# A nanobody against a DUF4286 family protein

Let us begin with a phenylalanine. It sat on a helix of our target, a DUF4286 family protein from Armatimonadota, offering its ring at a site where helices, strands and a short loop came together. The binder was a nanobody of 118 residues.

The target sequence: MNTYAIWVNLAPGAKDLELVAAVNAYLGALQQEGTVESWSVQRRQFGFGPSELGEFMIQIRTQNLTQLEAAFTHAARRSGELERLHIEVYSRVQDFRSGLYRDFPDAVRVS

The starting nanobody: EVQLQASGGGLVQPGGSLRLSCAASGIFLFDIKTSWYRQAPGKQREVVATITPMGKTTYQDSVEGRFTISRDMAKNTVYLQMNSLKPEDTAVYFCNAKSEVNKKLDYWGQGTQVTVSS

Predicted structure:
């Protein structure tokens, strides 16, 4: 499986629970279409962590890169609703960083 | 270290086709806006095509219907398919990756020359 990890801060004036609601609405719609397996939202505890990474961490799980690519490309097929849901997330964040991981060990490196 | 490697330029006759590639390392092209720019001799650099993280594409009027921007996640690469090429498309083409949510992320590749001449 792949993990697409995202770190963000709240944009000025944005509210934390509204960001979480927007993330859940957007990723929930992607899950319903079958392009995302699951996600989680975490908030930094004690302000502890690397300073270049944001206070909120969002982890998105997909079976493989093909599914992840579908999650990114469905919006280009003119789903106005999904673009609108994404804007509700995007407008509430700043300092975006990301990482892309695969499960390890993998099929080649099991031991 | 972020690197954008543009390639696929060359000499082609009018009406011909080329496919430009911009391969990335150190960034993920699906979570950043990517664009192709071009610069003809004596002209300012201009945007030709853009693809957003959500896959929305936009084109300069002069290339719409002839050029197609696309991307491939497994290769972390963005492409510009250029069809029906004209002498006025002659330029150095550059790829750019720029984040709208983190202004510090703004990267340029080295250019690739496209020449349309008989």
């Amino acid at each position: 499986m792949n993990t697409y990890a995202i770190w963000v801060n709240l944009a000025p004036g944005a509210k934390d629970l509204e960001l979480v609601a927007a993330v859940n609405a957007y990723l929930g719609a992607l899950q319903q279409e079958g392009t995302v397996e699951s996600w989680s939202v975490q908030r930094r505890q004690f302000g502890f962590g690397p300073s270049e990474l944001g206070e909120f961490m969002i982890q998105i799980r997909t079976q493989n890169l093909t599914q992840l690519e579908a999650a990114f490309t469905h919006a280009a097929r003119r789903s106005g609703e999904l673009e609108r849901l994404h804007i509700e997330v995007y407008s509430r964040v700043q300092d975006f960083r990301s990482g892309l991981y695969r499960d390890f060990p993998d099929a080649v490196r099991v031991s | 270290e972020v690197q954008l490697q543009a390639s696929g330029g060359g000499l082609v006759q009018p009406g011909g086709s080329l496919r430009l590639s911009c391969a990335a390392s150190g960034i993920f092209l699906f979570d950043i806006k990517t664009s192709w720019y071009r610069q003809a001799p004596g002209k300012q650099r201009e945007v030709v095509a853009t693809i957003t993280p959500m896959g929305k594409t936009t084109y300069q009027d002069s290339v719409e219907g002839r050029f197609t921007i696309s991307r491939d996640m497994a290769k972390n690469t963005v492409y510009l398919q250029m069809n029906s090429l004209k002498p006025e498309d002659t330029a150095v083409y550059f790829c750019n990756a720029k984040s709208e949510v983190n202004k510090k992320l703004d990267y340029w590749g080295q250019g690739t020359q496209v020449t349309v001449s008989s």

Residues are numbered sequentially along each chain, without any antibody numbering scheme. Every structure here was computed, and each mutation's effect was inferred from how a predicted interface was rated, with nothing measured.

That phenylalanine was the target's Phe72. In the starting model, the binder's Phe28 and Phe30 in CDR1 and Met73 in the framework all leaned against it. Asp31 of CDR1 reached the target's strands, Met54 of CDR2 lay on the helices, and Val101 and Asn102 of CDR3 met the loop around the target's Phe96.

Each step made one mutation in the reference, meaning the best design up to that point, and was compared with it. Mutated positions always belong to the binder.

## CDR1 and CDR2 along the strands and helices

The first step, Asp31→Leu in CDR1, gave a large predicted loss. The aspartate had hydrogen-bonded to the target's Tyr4 and Ser98 while resting against Tyr4 and Phe96. Leucine is similar in size but cannot make those bonds, and the model no longer placed the nanobody with confidence.

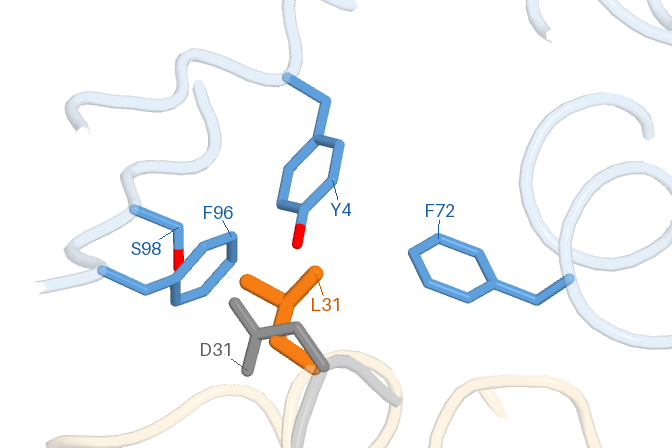
Asp31→Leu laid onto the earlier pose near Tyr4, Phe96 and Ser98, with the old side chain gray, the new one orange and target residues blue. In every panel, a dashed line is a polar contact in that particular model; some don't hold up in repeat predictions, and the text doesn't count them.

With Asp31→Tyr, predicted affinity was lower. The nanobody settled in a different pose, where the tyrosine lay against the target's Phe72, Ala75 and Ala76. A ring this long probably could not fit where the carboxylate had been, and its new packing did not make up the difference.

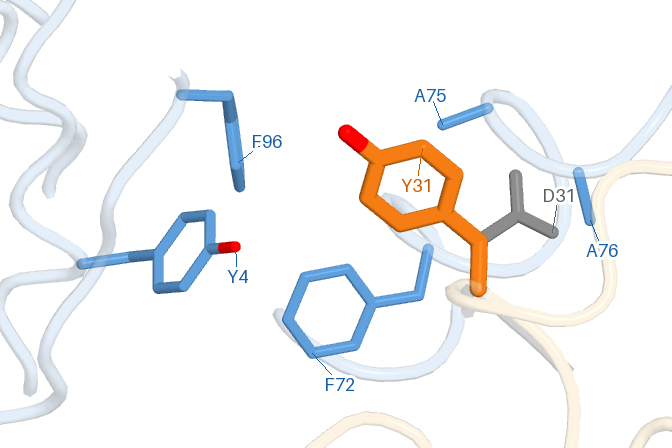
Asp31→Tyr, with the old binder laid onto the new pose, near Tyr4, Phe72, Ala75, Ala76 and Phe96.

Gly55→His, in CDR2, was computed to be strongly unfavorable. The glycine had only grazed the target's Phe72 and Ala76, and with histidine no reliable pose emerged. The loop may have had little room beside the helix, or may have needed glycine's flexible backbone.

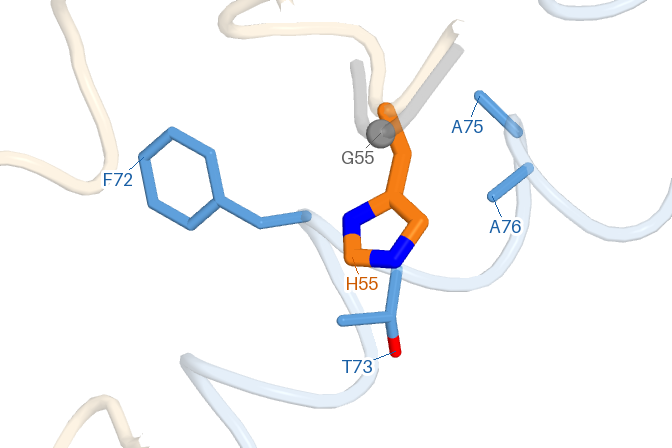
Gly55→His laid onto the earlier pose, beside Phe72, Thr73, Ala75 and Ala76.

Back in CDR1, Asp31→Ser was predicted to bind far more weakly, and its placement was uncertain. Serine can form hydrogen bonds, but it is shorter and uncharged. I infer that a lone hydroxyl could not bridge the target's Tyr4 and Ser98 as the carboxylate had.

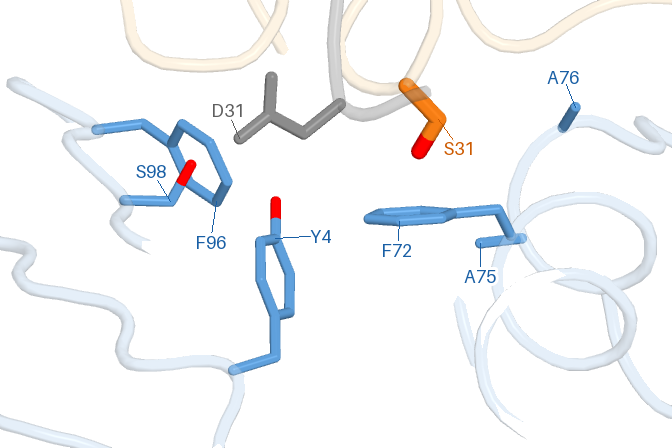
Asp31→Ser, with target residues including Tyr4, Phe96 and Ser98.

Met54→Ile, in CDR2, brought a predicted gain and became the reference. Methionine had touched the target's Ala75 and His86. Isoleucine kept His86, traded Ala75 for His74 and Glu83, and formed a backbone hydrogen bond with His74. Elsewhere, the binder's Phe28 reached Leu68, Asn102 packed against Phe96, and Leu105 met Arg97. A stiffer, branched side chain may have seated the whole nanobody better, although His86 was its only partner to persist in later models.

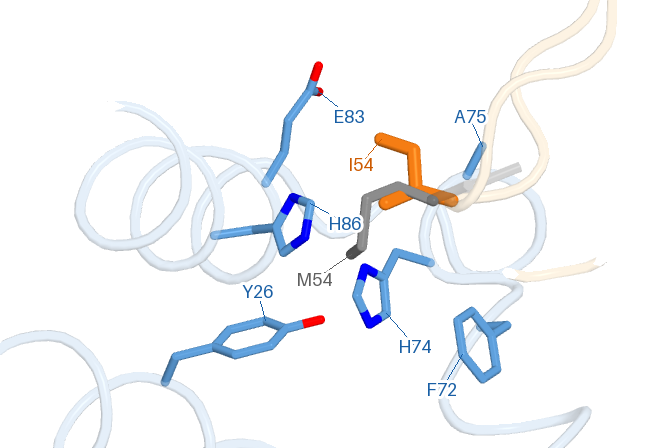
Met54→Ile, with target residues including His74, Ala75, Glu83 and His86.

## CDR3 at the Phe96 loop, with CDR1 and CDR2 alongside

Val101→Tyr, in CDR3, lowered predicted affinity sharply. Valine had nestled against the target's Tyr90 and Phe96, while its backbone paired with Asp95 and Phe96. The tyrosine variant had no dependable pose, so we can only speculate that its hydroxyl landed badly among those rings.

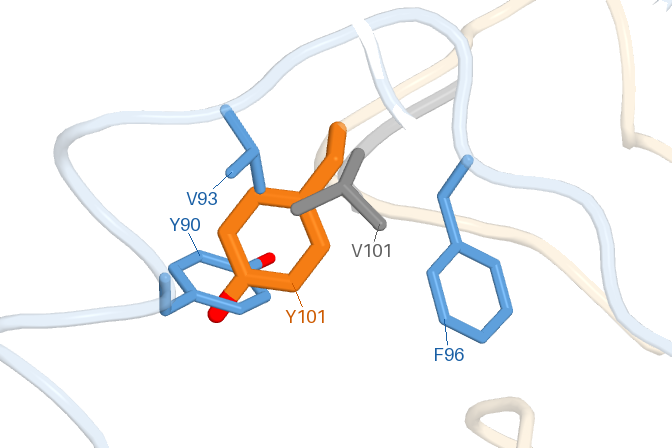
Val101→Tyr laid onto the earlier pose, near Tyr90, Val93 and Phe96.

At the same position, Val101→Trp was predicted to bind more tightly, and it was carried forward. Tryptophan preserved the backbone pairing and the packing against Tyr90 and Phe96, and extended to the target's His86. Bulk alone therefore could not explain the tyrosine result. The broad, largely nonpolar indole seemed to have the shape to cover this aromatic patch.

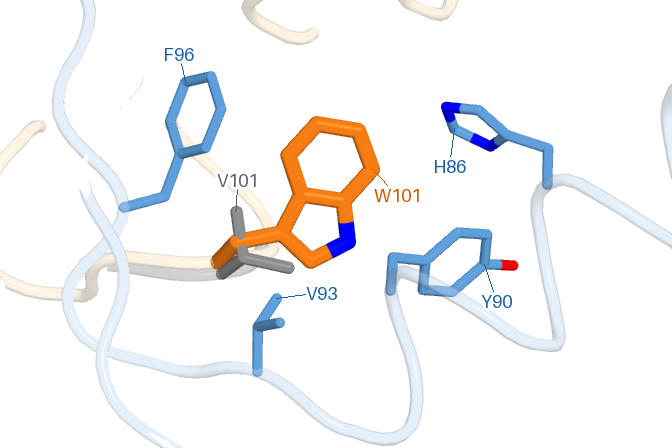
Val101→Trp, beside His86, Tyr90, Val93 and Phe96.

Ile32→Thr, in CDR1, was computed to be favorable and joined Ile54 and Trp101 in the reference. Neither isoleucine nor threonine made lasting contact with the target, so the contacts offered no explanation. An effect on the shape of the loop carrying Asp31 was one possibility.

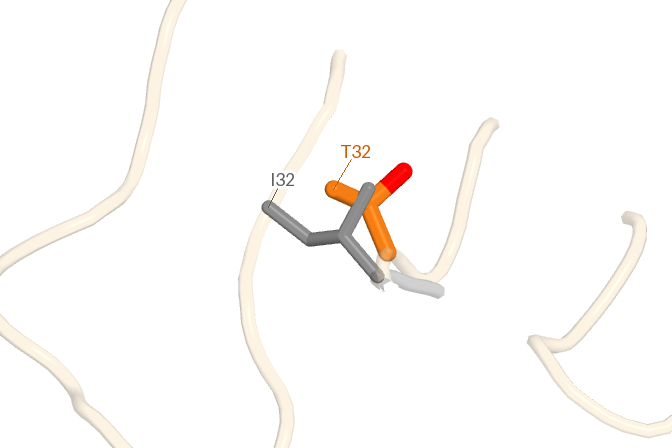
Ile32→Thr, with no target residue close enough to be drawn.

Ile54→Gln, in CDR2, produced a large predicted loss. Isoleucine had been resting on the target's His86, and with glutamine the model could not settle on a pose. Since both methionine and isoleucine had supported a docked complex, this spot appeared to prefer a nonpolar side chain to an amide.

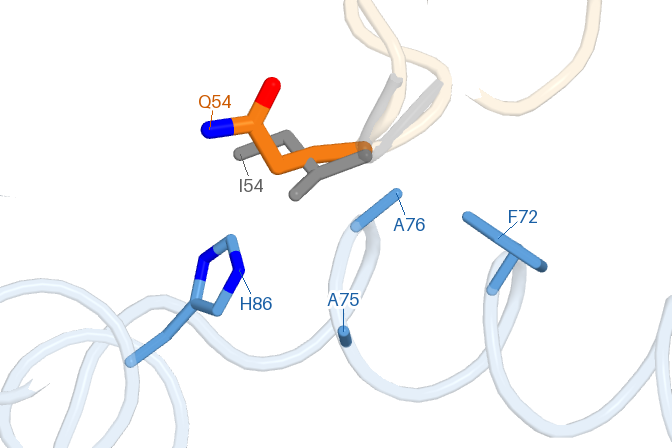
Ile54→Gln laid onto the earlier pose, near Phe72, Ala75, Ala76 and His86.

For Asn102→Met, in CDR3, predicted affinity was much lower. Asparagine had lain against the target's Asp95 and Phe96 and hydrogen-bonded to the Phe96 backbone. Methionine touched Tyr90, Val93 and Phe96 in a changed pose. Giving up the amide's bond probably cost more than the new hydrophobic contact returned.

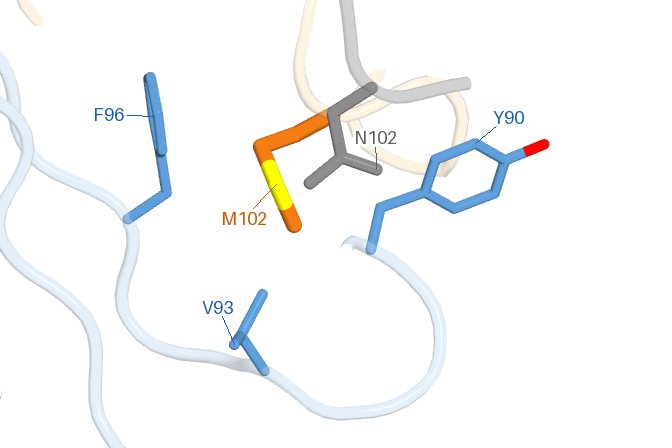
Asn102→Met, with the old binder laid onto the new pose, near Tyr90, Val93 and Phe96.

The step to Lys56→Tyr, in CDR2, was strongly unfavorable in the prediction. By now the lysine had formed a salt bridge with the target's Glu83. Tyrosine removed that positive charge and put a rigid ring in place of a flexible chain. Either change could explain why no trustworthy pose remained.

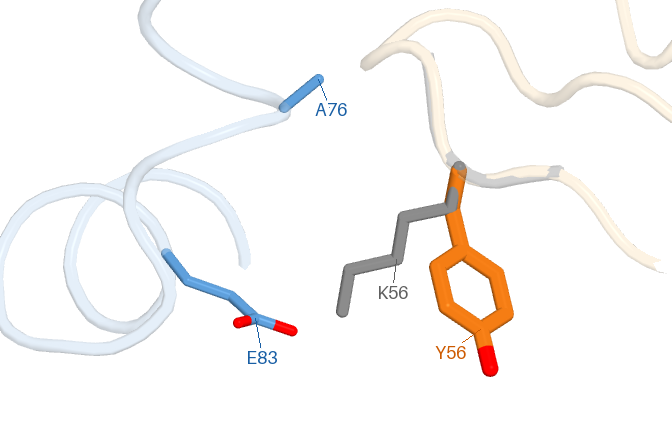
Lys56→Tyr laid onto the earlier pose, near Ala76 and Glu83.

## The strands and the aromatic residues around them

Asp31→Ile, in CDR1, led to a steep predicted loss and left the docking unresolved. Like leucine, isoleucine had nothing to offer the hydroxyls of the target's Tyr4 and Ser98. With leucine, tyrosine, serine and isoleucine all falling short, the likeliest reading was that this niche suited a compact carboxylate, despite its aromatic surroundings.

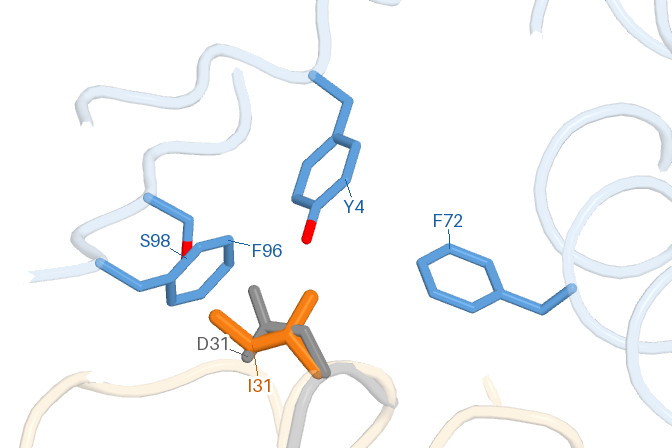
Asp31→Ile laid onto the earlier pose, near Tyr4, Phe72, Phe96 and Ser98.

Leu105→Tyr, in CDR3, was predicted to weaken binding greatly. Leucine had packed against the target's Arg97, whereas tyrosine found no stable partner. The binder's Trp101 also lost its backbone bonds to Asp95 and Phe96, and Asn102 left Asp95. The leucine may have helped to hold CDR3 in register with the target's loop.

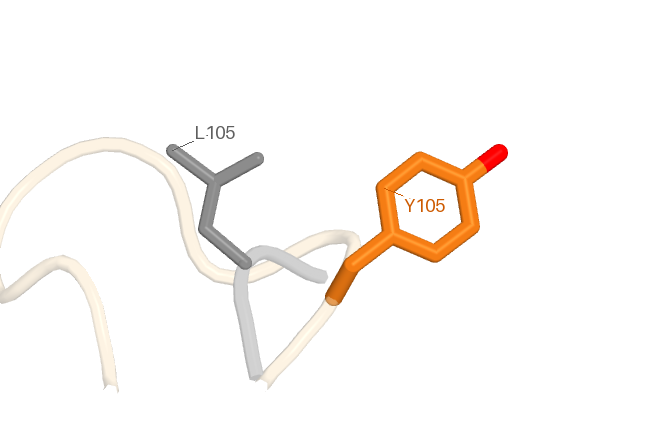
Leu105→Tyr, with the old binder laid onto the new pose and no target residue close enough to be drawn.

Trp101→His, also in CDR3, cost a great deal of predicted affinity. Histidine retained the backbone pairing and still touched the target's Tyr90 and Phe96, but it no longer reached His86. That was a small change in contacts for such a drop. Taken with valine, tyrosine and tryptophan, it suggested that the patch rewarded broad nonpolar coverage and disfavored more polar rings.

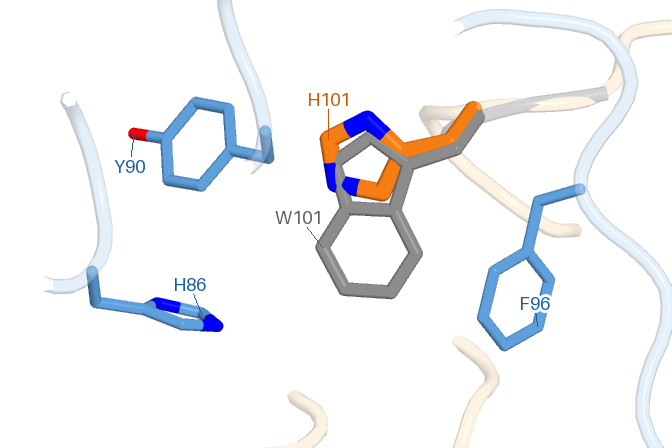
Trp101→His, beside His86, Tyr90 and Phe96.

In CDR1, Phe28→Tyr was computed to be highly unfavorable. The phenylalanine had been tucked among the target's Tyr4, Phe72 and Leu100. Adding just a hydroxyl left the model unsure where the nanobody belonged, perhaps because that hydrophobic cluster had neither room nor a partner for it.

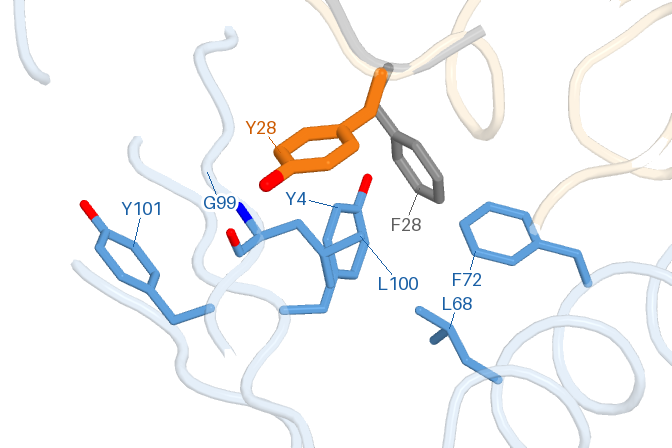
Phe28→Tyr laid onto the earlier pose, with target residues including Tyr4, Leu68, Phe72 and Leu100.

## CDR3 and CDR2 across the loop and helix

With Ser99→Ile, in CDR3, came a large predicted loss. Serine had merely brushed the target's Phe96, while isoleucine ended up against Phe72 in another pose. I suspect that the original arrangement had space only for a small residue here.

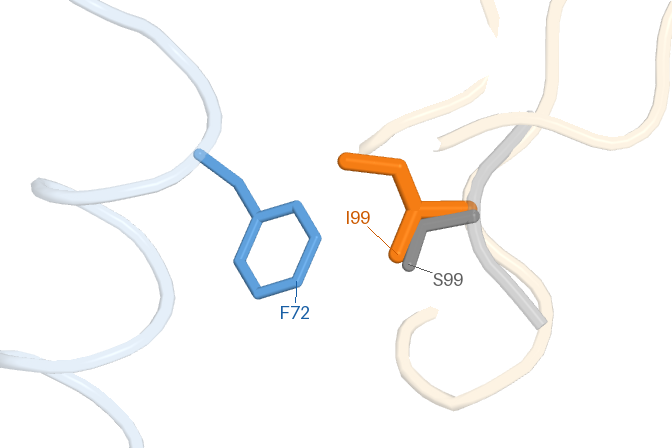
Ser99→Ile, with the old binder laid onto the new pose, near Phe72.

Asn102→Glu, further along CDR3, was predicted to bind much more weakly. The hydrogen bond to the target's Phe96 backbone disappeared, and glutamate made only glancing contact with Asp95 and Arg97. The binder's Trp101 lost both its backbone pairing and its contact with His86. A longer, negative side chain beside Asp95 may have pushed the loops apart.

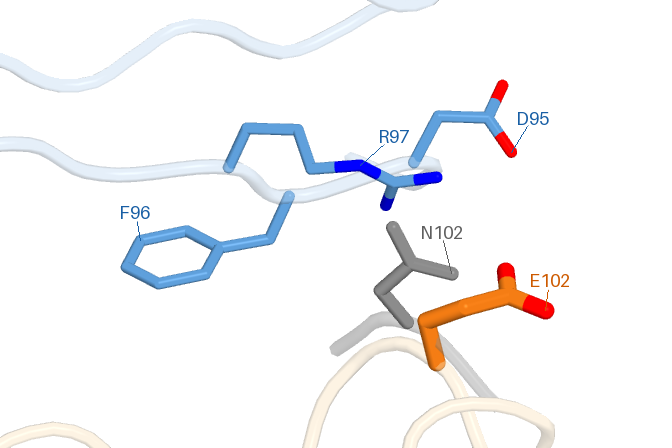
Asn102→Glu, beside Asp95, Phe96 and Arg97.

Asn102→Asp also left predicted affinity far lower. Aspartate did form a salt bridge with the target's Arg97, but the bond to the Phe96 backbone was gone. The binder's Trp101 lost His86 and its backbone bond to Asp95, and Met73 lost its backbone bond to Glu69. Aspartate has nearly the shape of asparagine, yet its side chain cannot donate a hydrogen bond. Neither can methionine or glutamate, which pointed to the amide's donor group as the useful feature.

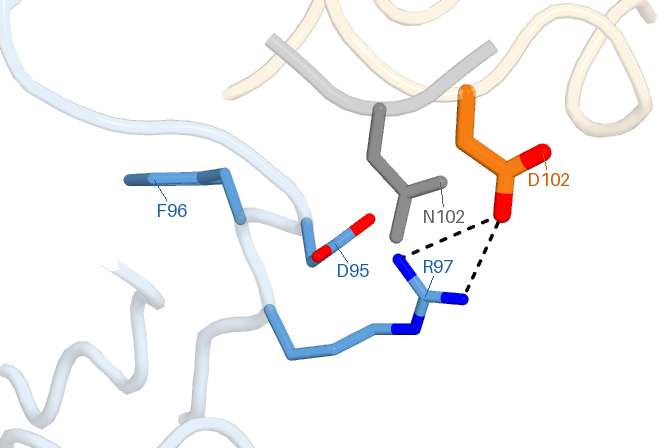
Asn102→Asp, beside Asp95, Phe96 and Arg97.

Gly55→Ile, in CDR2, gave a predicted loss. Glycine had no consistent contact in this reference, and isoleucine added packing against the target's Thr73 and Ala76. Meanwhile the binder's Met73 lost its backbone bond to Glu69. As with histidine, a side chain here seemed to disturb the fit along the helix.

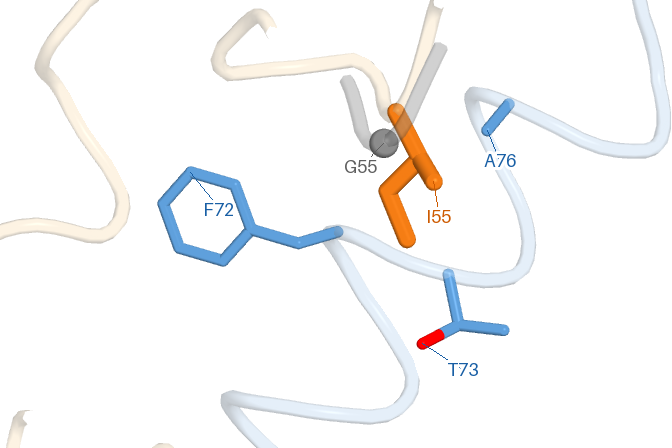
Gly55→Ile, beside Phe72, Thr73 and Ala76.

## The interface as a whole

The best design overall carried Ile32→Thr/Met54→Ile/Val101→Trp. Its interface was modelled with confidence, and its predicted affinity was far higher than that of the starting nanobody.

Its sequence: EVQLQASGGGLVQPGGSLRLSCAASGIFLFDTKTSWYRQAPGKQREVVATITPIGKTTYQDSVEGRFTISRDMAKNTVYLQMNSLKPEDTAVYFCNAKSEWNKKLDYWGQGTQVTVSS

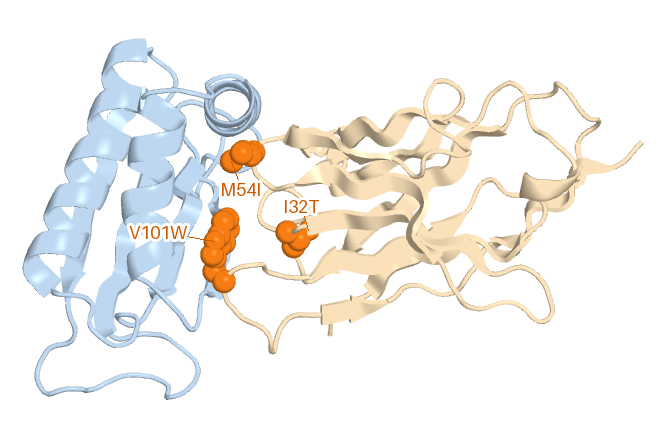
The final complex, with the target pale blue, the binder pale orange and the side chains that differ from the start as orange spheres.

So what did this target want? Around its Phe72, the predictions favored a hydrophobic cluster, with an unhydroxylated ring at binder position 28. Phe30 and Met73 completed that cluster but were never varied, and neither was the binder's Asp72, which remained near the like-charged Glu69.

On the target's aromatic patch of His86, Tyr90 and Phe96, the predictions favored tryptophan at 101, its backbone paired with the loop, and a branched nonpolar residue at 54. They also favored leucine at 105 against Arg97. The preferred polar partners were specific: aspartate at 31 for Tyr4 and Ser98, asparagine at 102 for the Phe96 backbone, and lysine at 56 for Glu83. Threonine was preferred to isoleucine at 32, for reasons the contacts did not reveal.

The predictions argued against bulk at 55 and 99, tyrosine at 28, 56, 101 or 105, histidine at 101, glutamine at 54 and negative charge at 102. They also argued against trading the hydrogen bonds at 31 and 102 for hydrophobic packing. A new contact, even a salt bridge, was not favored when it came at the price of those already holding the loops in place.